# Designing a minibinder against a DUF3859 protein

The target is a DUF3859 domain-containing protein from Rhodobacterales.

Target sequence: MRRIAGLAILALPVALAAQETVPEAGDYISPALGHFEAGVFCAPPTEGAEPAPDTVAGMTHVVTEAPDFVSHGRSVPAVPGVGFGATTGFKGPFGRDGIEMRVTHPPFPGLGATRQSFETWIGPAADPGITFYQFDHDYELVTGDWVMEAWDGDSLVYRLVFTVVPPELLPDLAGICGYEDLLGMAGPGAMAG

Starting binder: MTIEEIIDALAPQIRDEEAKRRALEALEASGGDYEPAAAWRIFMEARFRAKYGEDYPFGYRRI

Predicted complex (target, then binder):
Amino acid sequence: MRRIAGLAILALPVALAAQETVPEAGDYISPALGHFEAGVFCAPPTEGAEPAPDTVAGMTHVVTEAPDFVSHGRSVPAVPGVGFGATTGFKGPFGRDGIEMRVTHPPFPGLGATRQSFETWIGPAADPGITFYQFDHDYELVTGDWVMEAWDGDSLVYRLVFTVVPPELLPDLAGICGYEDLLGMAGPGAMAG
Amino acid sequence: MTIEEIIDALAPQIRDEEAKRRALEALEASGGDYEPAAAWRIFMEARFRAKYGEDYPFGYRRI
Repeated sequence: MRRIAGLAILALPVALAAQETVPEAGDYISPALGHFEAGVFCAPPTEGAEPAPDTVAGMTHVVTEAPDFVSHGRSVPAVPGVGFGATTGFKGPFGRDGIEMRVTHPPFPGLGATRQSFETWIGPAADPGITFYQFDHDYELVTGDWVMEAWDGDSLVYRLVFTVVPPELLPDLAGICGYEDLLGMAGPGAMAG
Repeated sequence: MTIEEIIDALAPQIRDEEAKRRALEALEASGGDYEPAAAWRIFMEARFRAKYGEDYPFGYRRI
């Protein structure tokens, strides 16, 4: 005598687990990507600039080396010199040019801007590149959800949701990028040397 | 992949004829069979330098 309608175990866990276990992070990663890594890093020096009329600053910075991640999380301290984003690469032999990055963020004070976009590229997985946002200006230090999306035409490549928080909530991460020199080391070192 | 196969895959992405010519010259100057990822990067670097100038530092983007 069987007490178990065994079909419920096989069919129900598959369907219900897919619906109940969906992460709340809001991230999307296209199966077209063969490389994906995301997080927080110390912003590298700029090596140049490219016009970007759909950004508040009117430009994007060019960097020649990808920075190392200091966190793979999605929590970002609102401090100058911190950046966040992803290294990505497409499956197959070639990357894609003409990628639209869309950044949605809380309103910048005084400016009201909530969206920025710029054109970039994504390399192949064998030579992945990074695309990121960096805090350069005080008006950018707004706490809340920052959504980064990469679009290949009408096809979403990835969506990342970062949460920008006050630096005191992440003191170790906030201090890694030389943030301590800006925060508490303001006294000139005349006595220290 | 041969250089001709790489050119056929990549060249249609470039509308600026001078940038296209410079990109193809850079690929040919590299010689031999190419690893596709390396060829793609050479092509993109040449394209961007043709558009923005020889000192353009091809690299990653940030705001």

Every structure and outcome here is predicted, and none is measured.

## The terminal strand and the helices

Q: Should we consider the binder mutant with P to W at position 36 and I to H at position 63 a downgrade from the starting design, our template?

A: Yes, a predicted downgrade. P36 rests against target P93 and F94, and I63 against target F118 and Y133. Bulky tryptophan or polar histidine may fit poorly, but the mutant cannot be placed reliably.

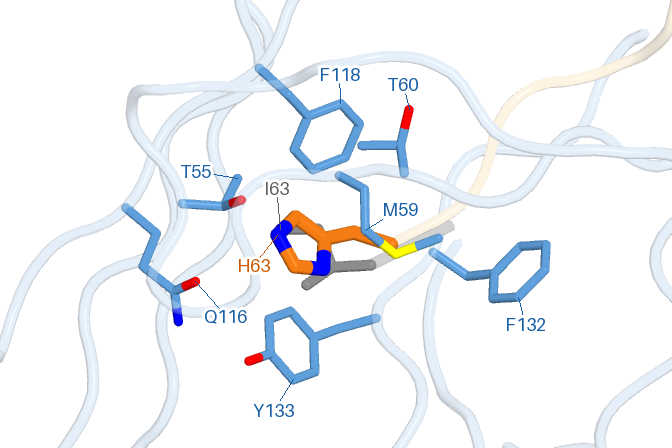
I to H at position 63 beside target F118 and Y133, with the old side chain gray, the new orange and the target blue. Only one of the repeated predictions is pictured each time, with dashes for its possible hydrogen bonds; the text counts only contacts that most of the models share.

Q: Are Y to M at position 60 and I to M at position 63 likely to reinforce the interaction?

A: No, it is predicted to stay about the same, and the template stands. Y60 and I63 pair their backbones with target strands. The mutant's placement is uncertain, so we cannot tell whether the methionines do likewise.

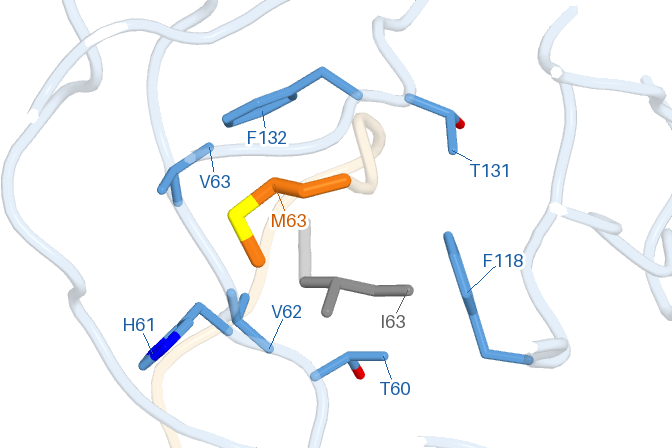
I to M at position 63, overlaid on the template's pose near target F118 and F132.

Q: With Y to M at position 52 and Y to H at position 60, is affinity gained or lost?

A: Neither; predicted affinity is conserved, and we keep the template. M52 loses tyrosine's hydrogen bond to target E50, while H60 retains only target W121 and G129. Y60's broad contacts therefore seem dispensable.

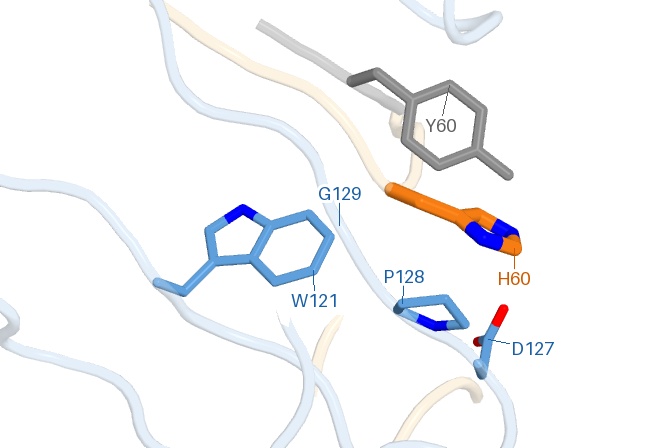
Y to H at position 60 near target W121 and G129, with the old binder overlaid on the new pose.

Q: Do A to R at position 9 and R to Y at position 47 favour or disfavour binding?

A: They disfavour predicted binding. In the template's helices, A9 touches target F94 and R47 forms a salt bridge with target D97. Crowding the ring or removing the bridge could hurt, though the mutant's pose is unreliable.

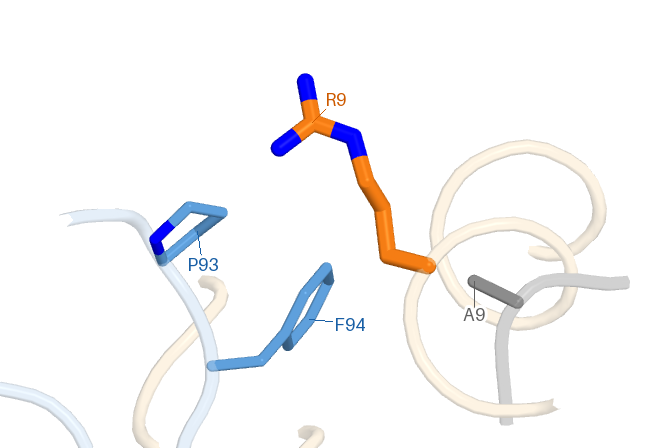
A to R at position 9 beside target P93 and F94.

Q: Is R to Q at position 61 a downgrade?

A: No, essentially a lateral move in prediction, and it is not adopted. This strand residue trades a salt bridge to target E50 for hydrogen bonds to target E50, T60, T120 and the E119 backbone, which plausibly compensate.

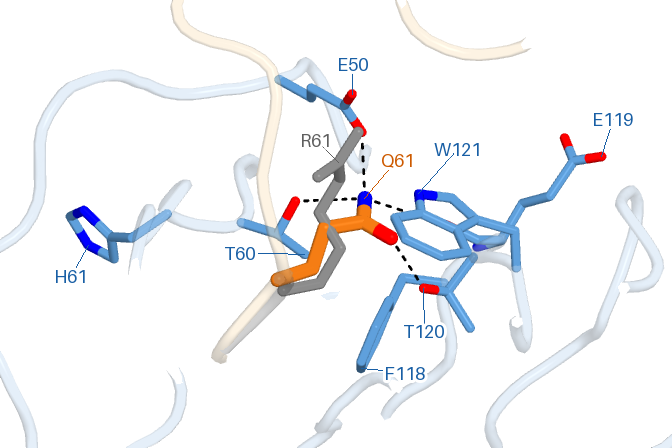
R to Q at position 61 among target E50, T60 and T120.

Q: Are A to M at position 23 and Y to D at position 60 likely to reinforce the interaction?

A: Yes, the predicted gain is large, and this becomes the template. Position 23, in the second helix, makes no lasting target contact before or after. D60 gives up tyrosine's packing and only grazes target T64, while binder W40 shifts contact from target W121 to R96. These contacts do not explain the gain.

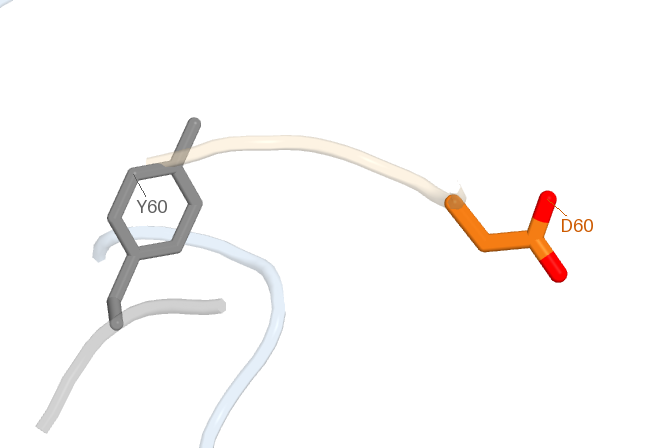
Y to D at position 60, with the old binder overlaid on the new pose and no target residue close enough to draw.

## The third helix and its neighbours

Q: Does Y to F at position 52 gain or lose affinity?

A: It loses predicted affinity. Y52 lies against target E50 and P51, whereas F52 only brushes E50. Only the hydroxyl is removed, so it probably helps seat the ring beside that acidic side chain.

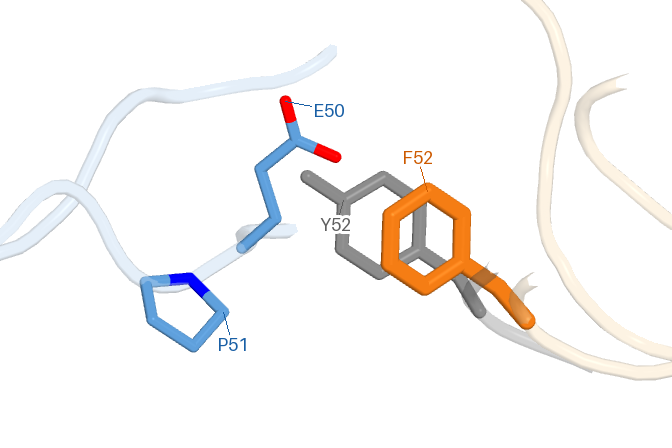
Y to F at position 52 beside target E50 and P51.

Q: Do F to K at position 48 and R to Q at position 61 favour or disfavour binding?

A: They favour predicted binding, and both join the template. F48 leans on target E50 and W121; K48 instead forms a salt bridge with E50, and binder K51 gains one with target E119. Position 61 lets go of target T64. Charge pairing is a plausible cause, since Q61 alone is neutral, though on an earlier template.

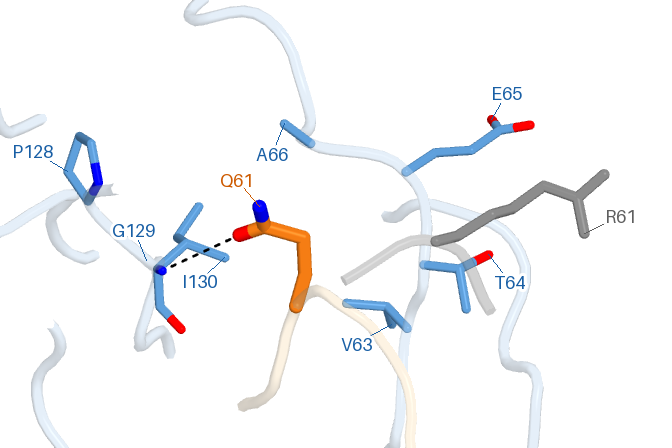
R to Q at position 61 near target T64 and I130, with the old binder overlaid on the new pose.

Q: Should W to F at position 40 count as a downgrade?

A: No, a predicted upgrade, which we keep. F40 holds on to target F94, G95, R96, W121 and G123, releasing only P124. The smaller aromatic ring may fit this patch more comfortably.

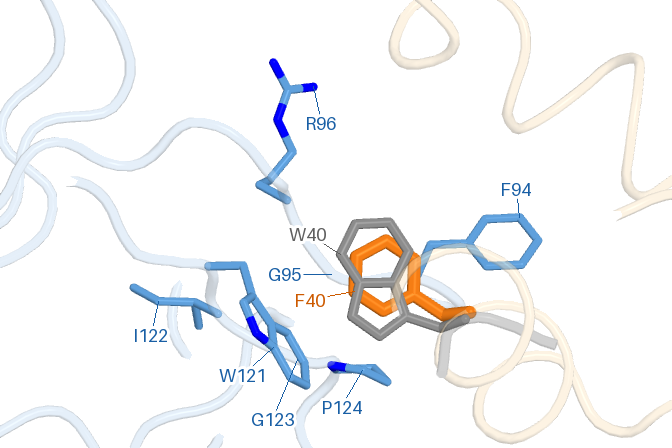
W to F at position 40 among target F94, R96 and W121.

Q: Are A to N at position 37 and Q to L at position 61 likely to reinforce the interaction?

A: No, they are predicted to undermine it. N37 meets target P124 and A126 more fully than alanine, but L61 loses glutamine's contacts with target T64 and E65. Leucine may suit those polar neighbours poorly, though either mutation could be responsible.

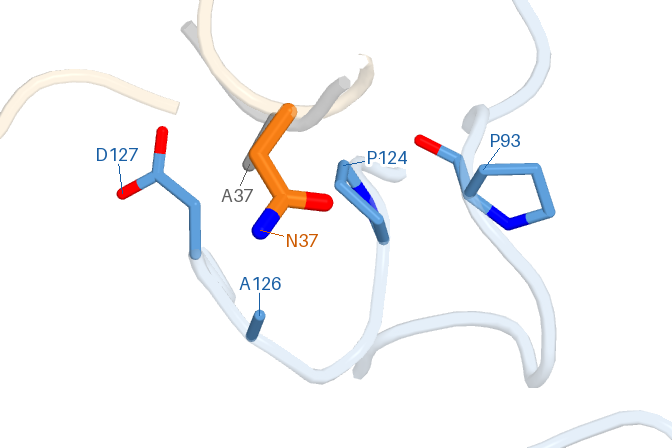
A to N at position 37 beside target P124 and A126.

Q: With R to Q at position 47 and P to V at position 57, is affinity gained or lost?

A: Predicted affinity is gained, and both mutations carry forward. Q47 replaces the salt bridge to target D97 with a hydrogen bond. In the loop, V57 keeps target E47 and exchanges V62 for G48. The binder shifts, and its R15 gains salt bridges with target D97 and E119, which may explain the benefit.

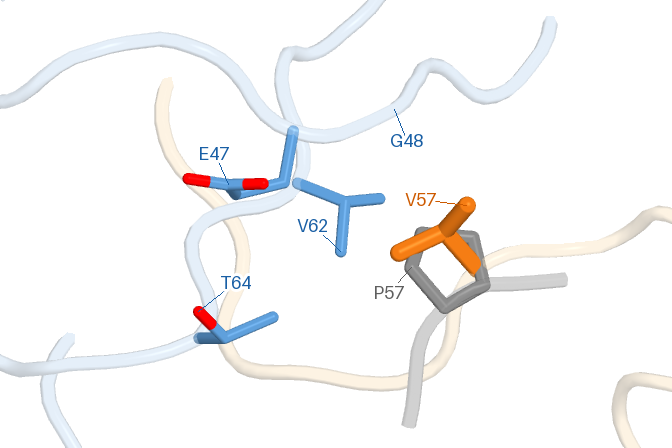
P to V at position 57 near target E47, G48 and V62.

## The periphery and the interface core

Q: Do I to L at position 3 and E to T at position 35 favour or disfavour binding?

A: They are predicted to do neither, and the template stays. These helix and loop positions make no persistent target contact before or after.

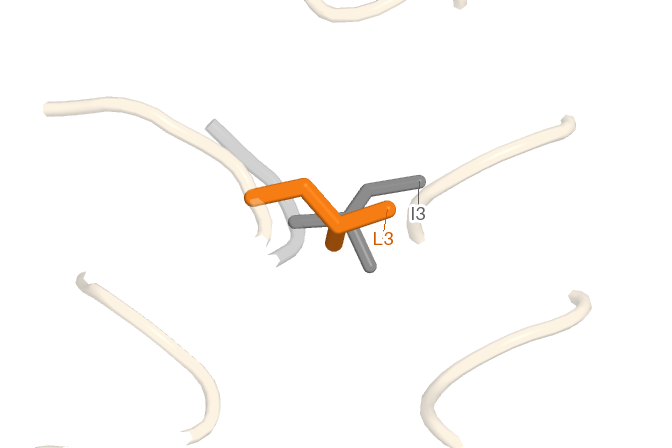
I to L at position 3, with no target residue close enough to draw.

Q: Is the mutant with F to L at position 40 and R to Q at position 62 a downgrade?

A: Yes, a large predicted downgrade. F40 touches target F94 and W121, while R62 hydrogen-bonds to target T46, Q134 and the P44 backbone. Losing the ring or arginine's reach could be costly, but no dependable pose emerges to show which.

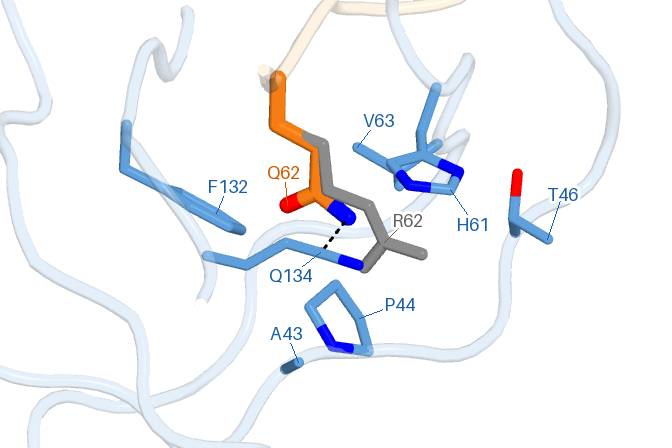
R to Q at position 62 near target P44, T46 and Q134.

Q: Are D to L at position 60 and I to M at position 63 likely to reinforce the interaction?

A: No, it is predicted to stay much as is, so neither is kept. Both preserve the backbone pairing. L60 trades a hydrogen bond to target I130 for packing that includes W121, and M63 keeps isoleucine's partners, as another hydrophobic residue might.

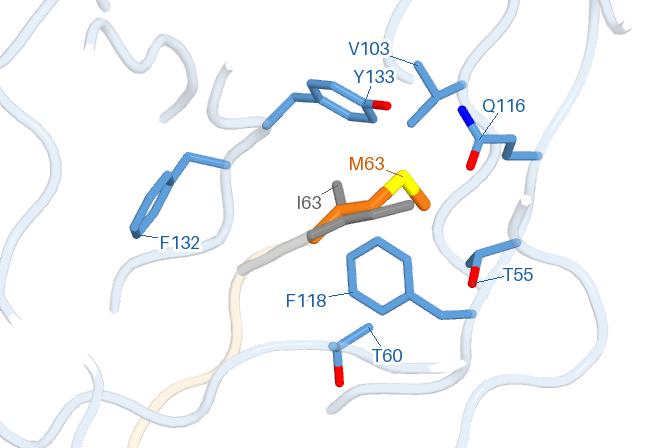
I to M at position 63 beside target F118 and Y133.

Q: With A to S at position 37 and Y to N at position 52, is affinity gained or lost?

A: Much predicted affinity is lost. A37 only skims the target around P124, while Y52 covers target E50 and P51. Asparagine may be too short to replace it, but the mutations are not separated and the mutant's pose is doubtful.

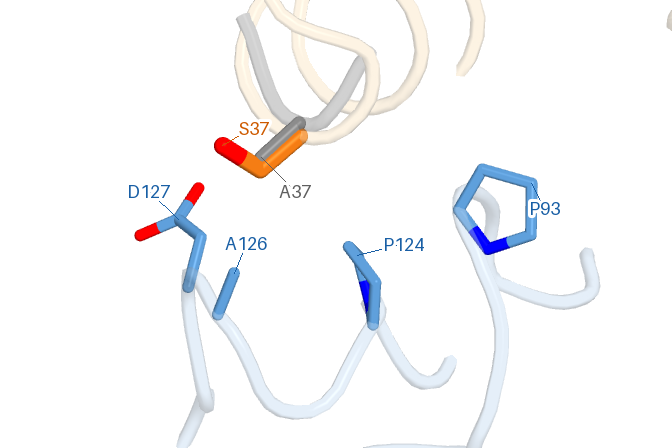
A to S at position 37, overlaid on the template's pose near target P124 and A126.

Q: Do S to A at position 30 and I to L at position 63 favour or disfavour binding?

A: They favour predicted binding, and both enter the template. Position 30 stays off the target, and L63 keeps target T55, Q116, F118 and Y133. Binder R62 leaves target P44 and V63 and gains a salt bridge with target D136. Leucine may reseat the strand, or alanine may steady the second helix.

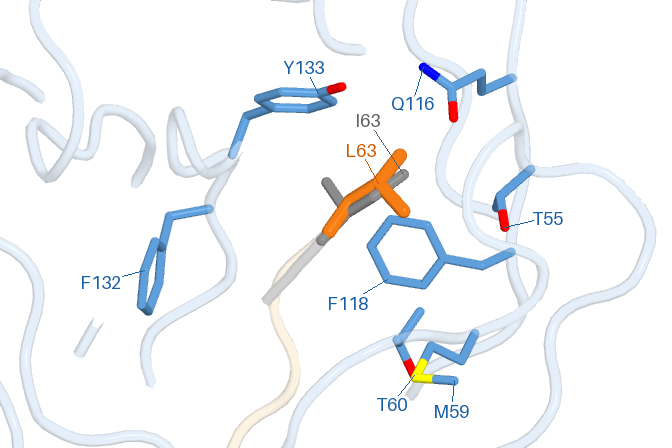
I to L at position 63 among target T55, F118 and Y133.

Q: Should we consider Y to P at position 52 with D to W at position 60 a downgrade?

A: Yes, a large predicted downgrade. W60 packs broadly, including against target W121, but P52 loses tyrosine's hold on target E50 and P51, and binder Y56 and V57 also shed contacts. Proline may distort the helix, although tryptophan could share the blame.

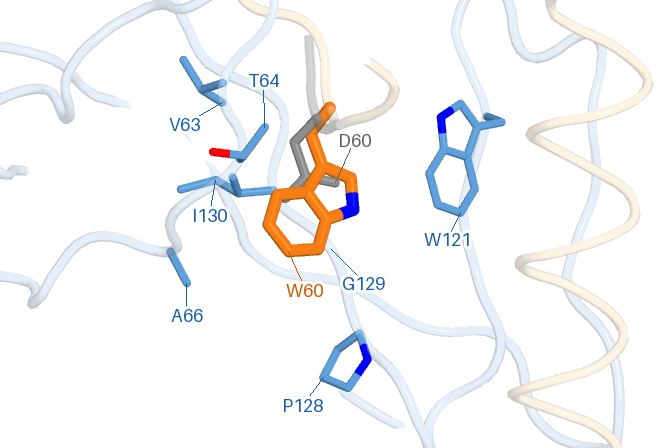
D to W at position 60 near target V63, W121 and I130.

## The whole interface

The best design is predicted to bind far better than the start, with a confidently modelled interface: MTIEEIIDALAPQIRDEEAKRRMLEALEAAGGDYEPAAAFRIFMEAQKRAKYGEDYVFGDQRL

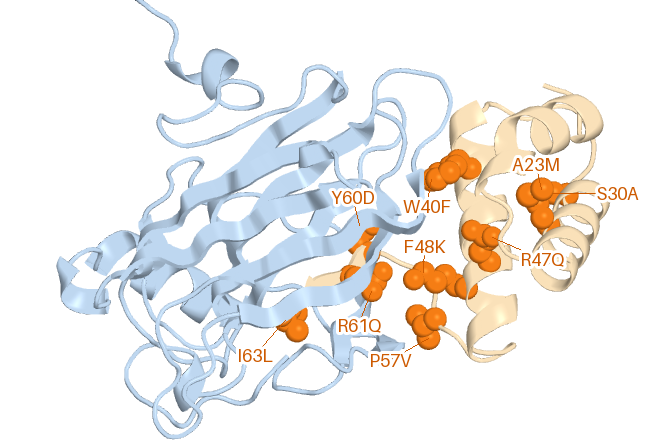
The final complex, with the target pale blue, the binder pale orange and the changed side chains as orange spheres.

What does this target want from a binder? The predictions favour an aromatic ring at binder position 40, phenylalanine over tryptophan, against target F94 and W121. They also favour a terminal strand paired with the target's backbone, carrying a hydrophobic residue such as leucine at 63 beside target F118 and Y133, and arginine at 62 within reach of target D136.

Around these anchors, they favour positive charges and hydrogen-bond donors facing the target's acids: binder K48 and Y52 at target E50, binder Q47 at target D97, and binder R15 at target D97 and E119. Polar glutamine suits position 61. Position 60 appears to need no large ring, with aspartate or leucine serving.

The clearest thing to avoid is trading Y52 for phenylalanine. The predictions also caution against proline or asparagine at 52, leucine at 40 or 61, glutamine at 62 and histidine at 63, though each of these is seen only alongside another mutation.